Designing a minibinder for a fructose PTS protein

A histidine on a strand, bordered by a glycine-rich loop and neighboring helices, is the landmark of this target, the bacterial PTS system fructose-specific EIIABC component. The sequence shown may be a single domain of it.

Target sequence: MRISDVLKESCINNNLKGKTKRDVLYELAEDLKKAGLIGDIDKIVDTVLEREKLGSTGIGDGVAIPHGKLKDINSFLCAFGRSAEGVDFDAVDRKPVHIFFLLLAPYDSVSLHLKVLSRISKILRDPSFRKRILELTDSKEIYKLIIDEDTKI

Starting binder, 89 residues: GLEGLSEDEKMALAIFRQLAGTGDVKEFVKEAMEESEDYEEFKNKLESSEQYQFFKELFEFVKEIFGDGDFDELFKELEEMAEEYFKNQ

Predicted complex (target, then binder):
């Protein structure tokens, strides 16, 4: 499974406006709703926030991978966002987060959850990828970069 | 030590904790056990899994930094879980 199997170009937000953890999760889930992939944004945000209480998914160097499991979806869903200003996301290094991958997994898709999370984590460990993502201004170019880097790992 | 970690080492540890945390790896192993007829098939599923191999690579990286300590307990737990499961089949 590739990131392109779960991330649609229409679910890339190159200019997140949210200032809080909840605001950013809401914006990311909103893109999934606009794509017809989910129905209840608040349910999604609440589910992910409950997971965040167990330990922040802000893994350092300006990156977070907020995620959660849902009974009401049949496929793994992904939204990407970028914040130029950065968001206080309670990251492990206590720095603002600028790059977000929101991941939503069906409850019975443990294999897919681990695989997608692992692939996104591999890409995000590359400092050149993180730098390039922040330099691009066009959502189509951001999508292409994500997909191209995924094919290399 | 902890204070001497590079940024890449800190990120790898954070990723490892996300994957090793409250169940993703354990749930994956349980699913593989339940889908396998015997221990041999189970081992082959794990060894062929890209996501399990990536987790093992992170574990070996973290283990080189911190030694064998607490992280060996995770794999011992996984091994014991699989042994008990196939013993009862």
């Amino acid at each position: 499974m590739r990131i392109s199997d779960v991330l649609k170009e229409s679910c890339i937000n190159n200019n997140l406006k949210g200032k809080t953890k909840r605001d950013v999760l809401y914006e990311l889930a909103e893109d999934l709703k606009k794509a017809g992939l989910i129905g209840d944004i608040d349910k999604i945000v609440d589910t992910v926030l409950e997971r965040e209480k167990l330990g922040s998914t802000g893994i350092g160097d300006g990156v977070a991978i907020p995620h959660g499991k849902l009974k009401d979806i049949n496929s793994f869903l992904c939204a990407f966002g970028r914040s130029a200003e950065g968001v206080d996301f309670d990251a492990v290094d206590r720095k603002p987060v600028h790059i977000f991958f929101l991941l939503l997994a069906p409850y019975d898709s443990v294999s897919l959850h681990l695989k997608v999370l692992s692939r996104i984590s591999k890409i995000l460990r590359d400092p050149s990828f993180r730098k390039r993502i922040l330099e691009l201004t066009d959502s189509k170019e951001i999508y292409k970069l994500i997909i191209d880097e995924d094919t290399k790992i | 030590g902890l204070e001497g970690l590079s940024e890449d080492e800190k990120m790898a540890l954070a990723i490892f904790r996300q994957l090793a945390g409250t169940g993703d790896v354990k749930e994956f192993v349980k699913e593989a056990m339940e889908e396998s007829e015997d221990y041999e098939e189970f081992k082959n599923k794990l060894e062929s899994s890209e996501q399990y191999q990536f987790f093992k690579e992170l574990f070996e990286f973290v283990k080189e930094i911190f030694g064998d300590g607490d992280f060996d307990e995770l794999f011992k737990e996984l091994e014991e879980m699989a042994e008990e499961y196939f013993k009862n089949q």

Every structure and every verdict on binding here comes from computation, not measurement. Mutations are always in the binder, and each mutant is compared with its parent, the best design up to that point.

1. What does E50D do to the starting design? The mutant is less likely to bind, by the model. Aspartate keeps the negative charge at this helix 4 position but shortens the side chain. Neither version is placed reliably on the target, so contacts cannot explain the difference.

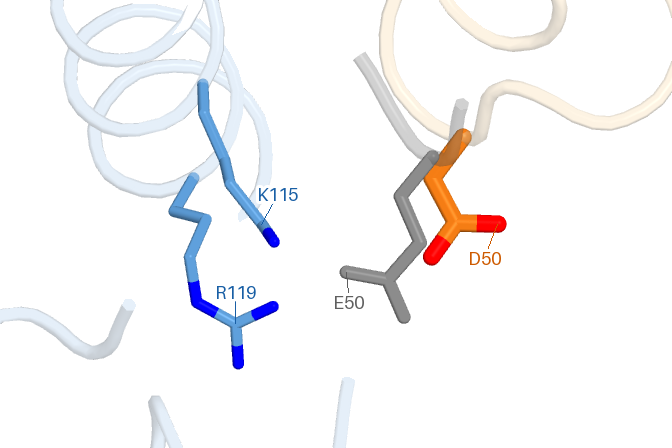
E50D near the target's Lys115 and Arg119, with the old side chain gray, the new one orange and target residues blue. In every panel, a dashed line is a polar contact in that particular model; the discussion ignores those that don't recur across predictions.

2. How does L19I/Q51R compare? The predicted effect is negative. One mutation puts a β-branched side chain in helix 1, and the other adds a positive charge to helix 4. The binding mode remains uncertain, and neither mutation can be singled out.

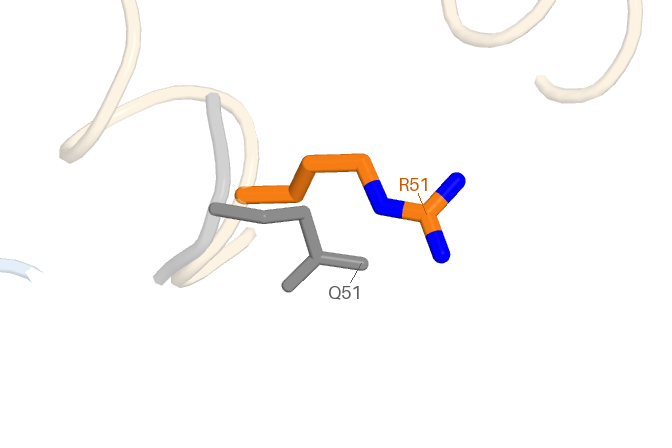
Q51R, with the old binder laid onto the new pose and no target residue close enough to draw.

3. What follows from E7N/A14W/E50R? This mutant is expected to reduce affinity. It removes a charge and adds a bulky ring in helix 1, while reversing a charge in helix 4. With no dependable pose before or after, the cause stays open.

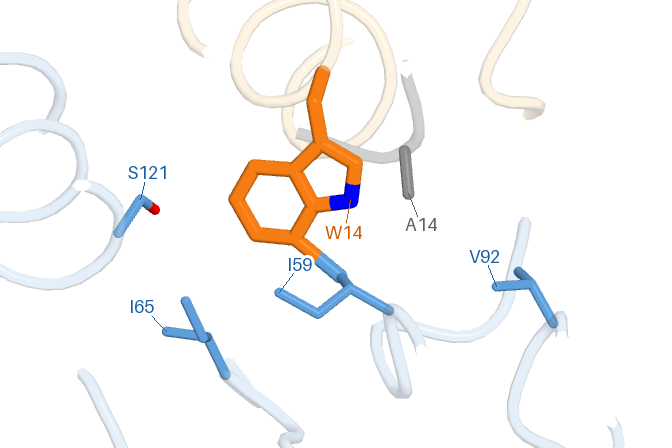
A14W with the target's Ile59, Ile65, Val92 and Ser121.

4. What happens with Q51E alone? It is predicted to stabilize the complex, and the mutant becomes the parent. The design had no reliable placement with glutamine, but the binder's new Glu51 now rests against the target's Lys115. An acid plausibly suits this positive neighbor, a reading consistent with the poorer showing of the mutant that had arginine here.

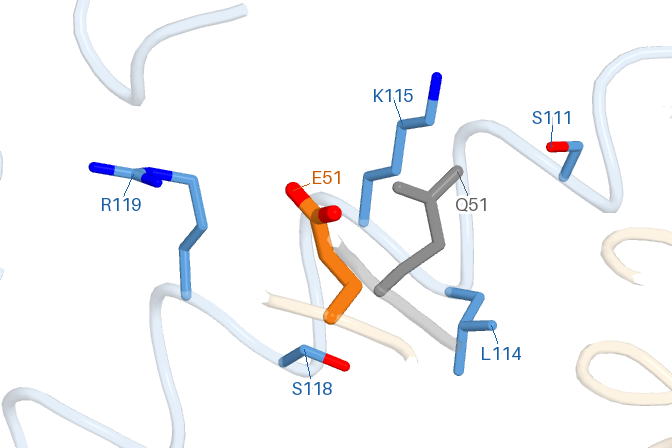
Q51E with the target's Ser111, Leu114, Lys115, Ser118 and Arg119.

5. Next comes Q18M, in helix 1: what is its effect? The mutant is far more likely to bind, by the model, and is carried forward. The binder's Gln18 touched the target's Thr57, whereas Met18 also reaches Ile65 and His67. A flexible, nonpolar side chain probably fills this recess without the cost of burying an amide. Elsewhere, the binder's Glu51 gains contact with the target's Leu114, while binder residues Met11 and Phe54 lose touch with the target's Val63 and Arg125, respectively.

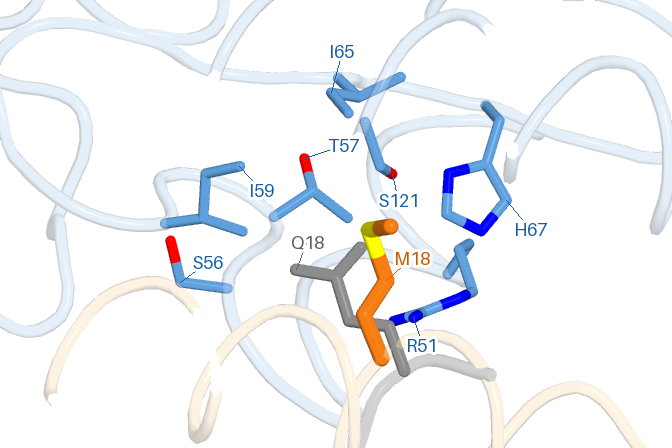
Q18M among the target's Arg51, Thr57, Ile59, Ile65 and His67.

6. How does the complex respond to A14L/F28Y? The predicted effect is strongly negative. The binder's Ala14 lay against the target's Ile59, and leucine extends to Val92 as well. In helix 2, Tyr28 meets the same target residues as Phe28, Ser111 and Leu114. The binder's Glu51 loses a salt bridge to the target's Lys115, and its Asp24 leaves Val110, although Met18 gains Ile59. Leucine may crowd the target's loop, or the tyrosine hydroxyl may be poorly accommodated; the pair does not tell us which.

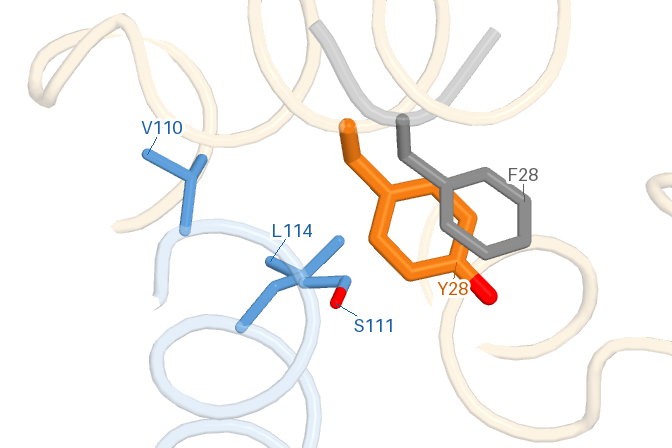
F28Y with the target's Val110, Ser111 and Leu114.

7. What about G21S/D24L? Together they are expected to enhance affinity, and both are kept. The binder's Gly21 had no lasting contact, but Ser21 hydrogen-bonds to the target's Arg51, as the backbone of Met18 now does. In helix 2, Asp24 made a salt bridge with the target's Lys69, hydrogen-bonded to His113 and lay against Val110 and Leu114. Leu24 keeps only nonpolar contact with His113 and Leu114. The binder's Thr22 and Glu31 pick up the target's His67 and Val110, respectively, while the Glu51 salt bridge goes. New hydrogen bonds and a greasier contact may outweigh the lost charge pairs, though the credit cannot be divided.

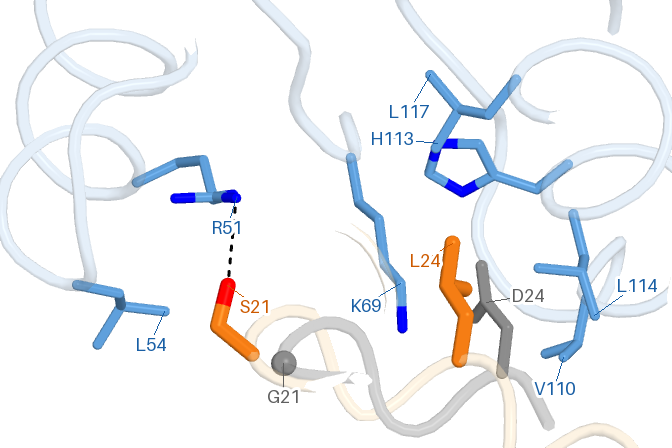
D24L and G21S with the target's Arg51, Lys69, His113 and Leu114.

8. Does E3D/A14G matter? Predicted binding is about the same, so the parent stays. Binder position 3 lies in a loop and has no steady target contact with either acid. Gly14 only grazes the target's Ile59 and Val92, where alanine sat firmly against Ile59. The binder's Met11 reaches the target's Arg130, its Thr22 trades packing for hydrogen bonds to Arg51 and His67, and its Glu31 slips off Val110.

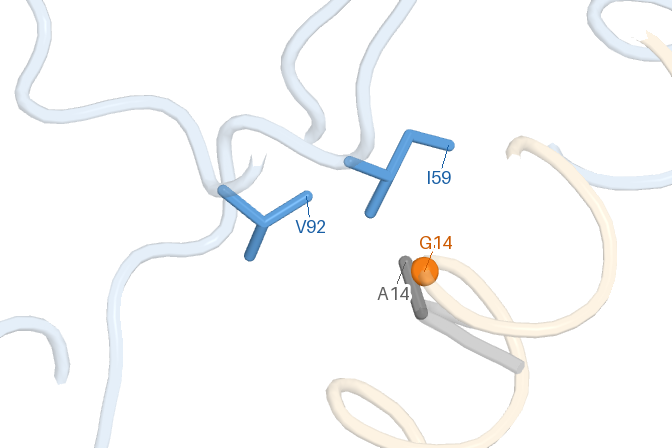
A14G with the target's Ile59 and Val92.

9. And A14G by itself? The predicted effect is neutral, which suggests that E3D contributed little. The hold on the target's Ile59 loosens again, and the binder's Met11 and Thr22 make the same new contacts. These may compensate, or the alanine methyl group may simply be worth little.

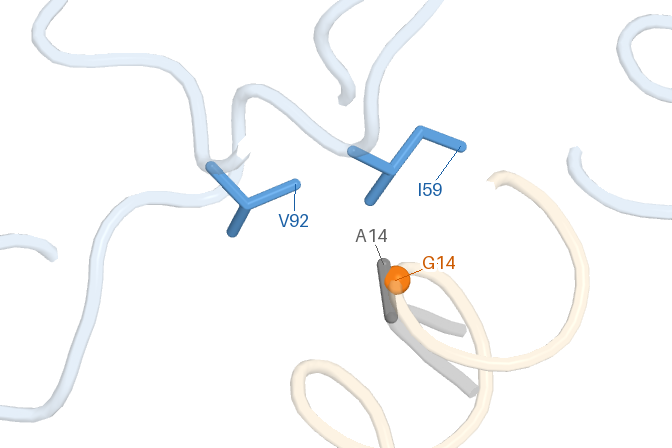
A14G beside the target's Ile59 and Val92.

10. What does E35Q change? The mutant is about as likely to bind as its parent, by the model. Neither side chain at this helix 2 position keeps in touch with the target, which probably explains why removing the charge matters so little.

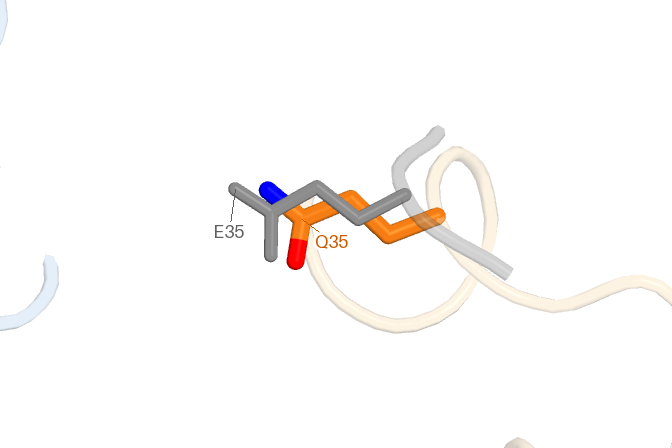
E35Q, with no target residue near enough to draw.

11. How does the same swap fare one turn earlier, as E31Q? Expected affinity is essentially unchanged. The binder's Glu31 leaned on the target's Val110, while Gln31 just brushes Val110 and Ser111, and the binder's Leu24 takes up contact with Val110. This edge of the interface seems not to need the charge.

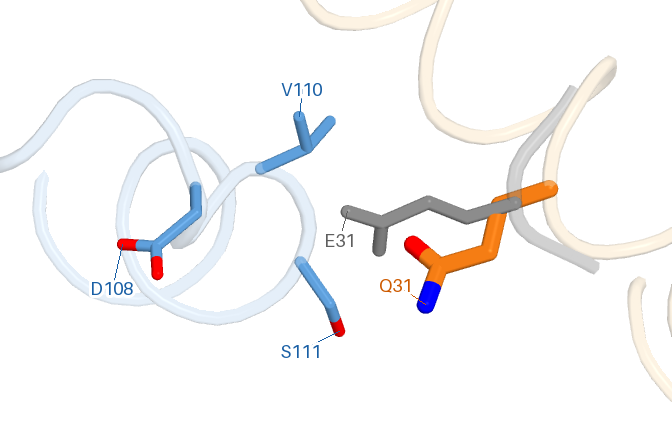
E31Q with the target's Asp108, Val110 and Ser111.

12. What results from A12K/T22S/F75M? The combination is predicted to stabilize the complex and becomes the parent. In helix 1, Ala12 hardly reached the target's Arg125, while Lys12 lies along it, bringing like charges close. Thr22 rested on the target's His67, but Ser22 only skims His67 and Arg51. Position 75, in helix 5, has no steady target contact either way. Lysine's hydrocarbon stem may offer useful packing, but the contacts do not clearly explain the gain, and no mutation is isolated.

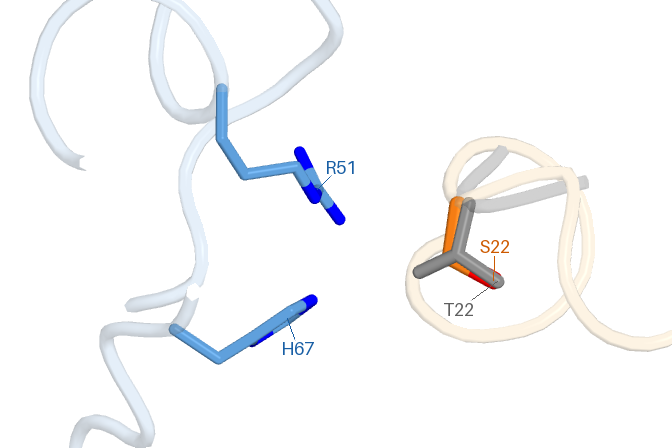
T22S with the target's Arg51 and His67.

13. Does E31Q behave differently in this parent? The predicted effect is again neutral. This time the binder's Glu31 has only glancing contact with the target's Val110 and Ser111, and Gln31 settles against Val110, as does Leu24. Small shifts around this valine appear to count for little.

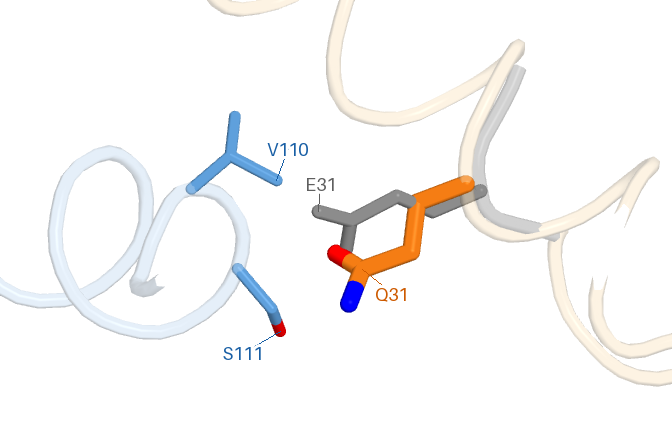
E31Q with the target's Val110 and Ser111.

14. What is the effect of L2F/A14G/F28L? The complex is predicted to be about as stable as before. In the binder's opening loop, Phe2 grazes the target's Val92, where leucine had no steady contact. Gly14 again eases off Ile59, and Leu28 keeps phenylalanine's contacts with Ser111 and Leu114. The binder's Met11, Arg17 and Leu24 gain the target's Arg130, Val92 and Val110, respectively. An aromatic ring seems dispensable at position 28, at least in this combination.

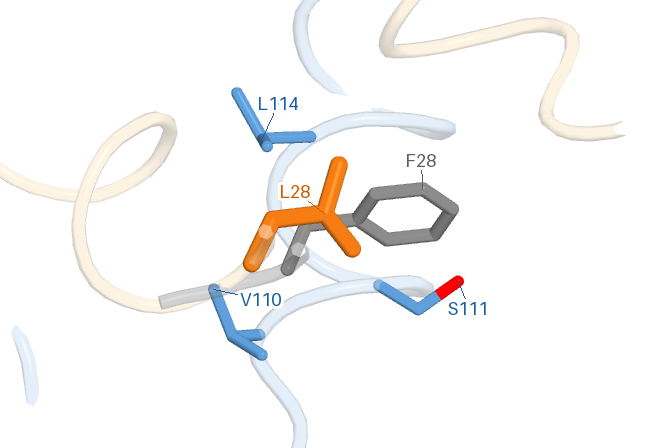
F28L with the target's Val110, Ser111 and Leu114.

15. What does A14G do alone in this background? Expected affinity holds level, and the parent is retained. Glycine makes only faint contact with the target's Ile59 and Val92, while the binder's Met11 finds Leu124 and its Arg17 finds Val92. As before, neighbors may make up for the missing methyl group.

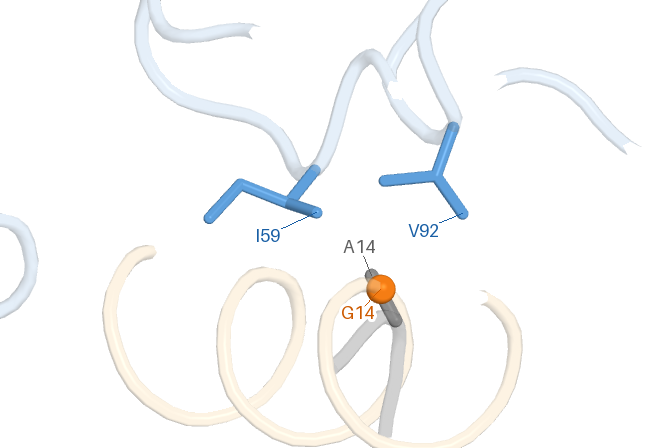
A14G next to the target's Ile59 and Val92.

The best design overall is mutant 12, carrying A12K/Q18M/G21S/T22S/D24L/Q51E/F75M. It is far more likely to bind than the start, by the model, and its predicted interface is confident.

Final sequence: GLEGLSEDEKMKLAIFRMLASSGLVKEFVKEAMEESEDYEEFKNKLESSEEYQFFKELFEFVKEIFGDGDFDELMKELEEMAEEYFKNQ

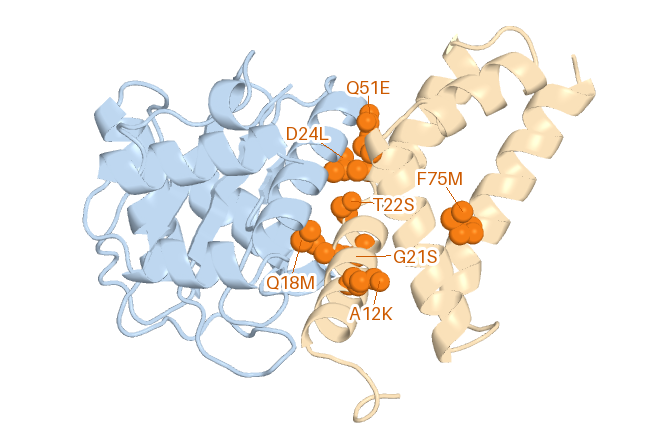
The whole final complex, with the target pale blue, the binder pale orange and side chains that differ from the start as orange spheres.

The predictions favor a nonpolar center with polar partners around it. The clearest preference is for methionine over glutamine at binder position 18, against the target's Thr57, Ile59, Ile65 and His67. The binder's Met11 and Ile15 also cover Ile59, and its Leu19 meets Leu117. Binder residues Leu24, Val25 and Phe28 gather around the target's Leu114, while Phe54 lies along Ser118, Ser121 and Lys122, although several of these were never varied.

At the rim, the predictions favor glutamate at binder position 51, beside the target's Lys115 and hydrogen-bonded to Ser111. Serine at 21, bonding to the target's Arg51, is favored in combination with leucine at 24. The binder's Asp8 and Glu27, both untested, form salt bridges with the target's Arg125 and Lys69, respectively.

Position 14 is best kept small, as alanine or glycine, while positions 31 and 35 accept glutamate or glutamine. Bulk at 14, tyrosine at 28 and arginine at 51 are the things to avoid, with the caveat that each appeared only alongside other mutations in designs predicted to bind less well.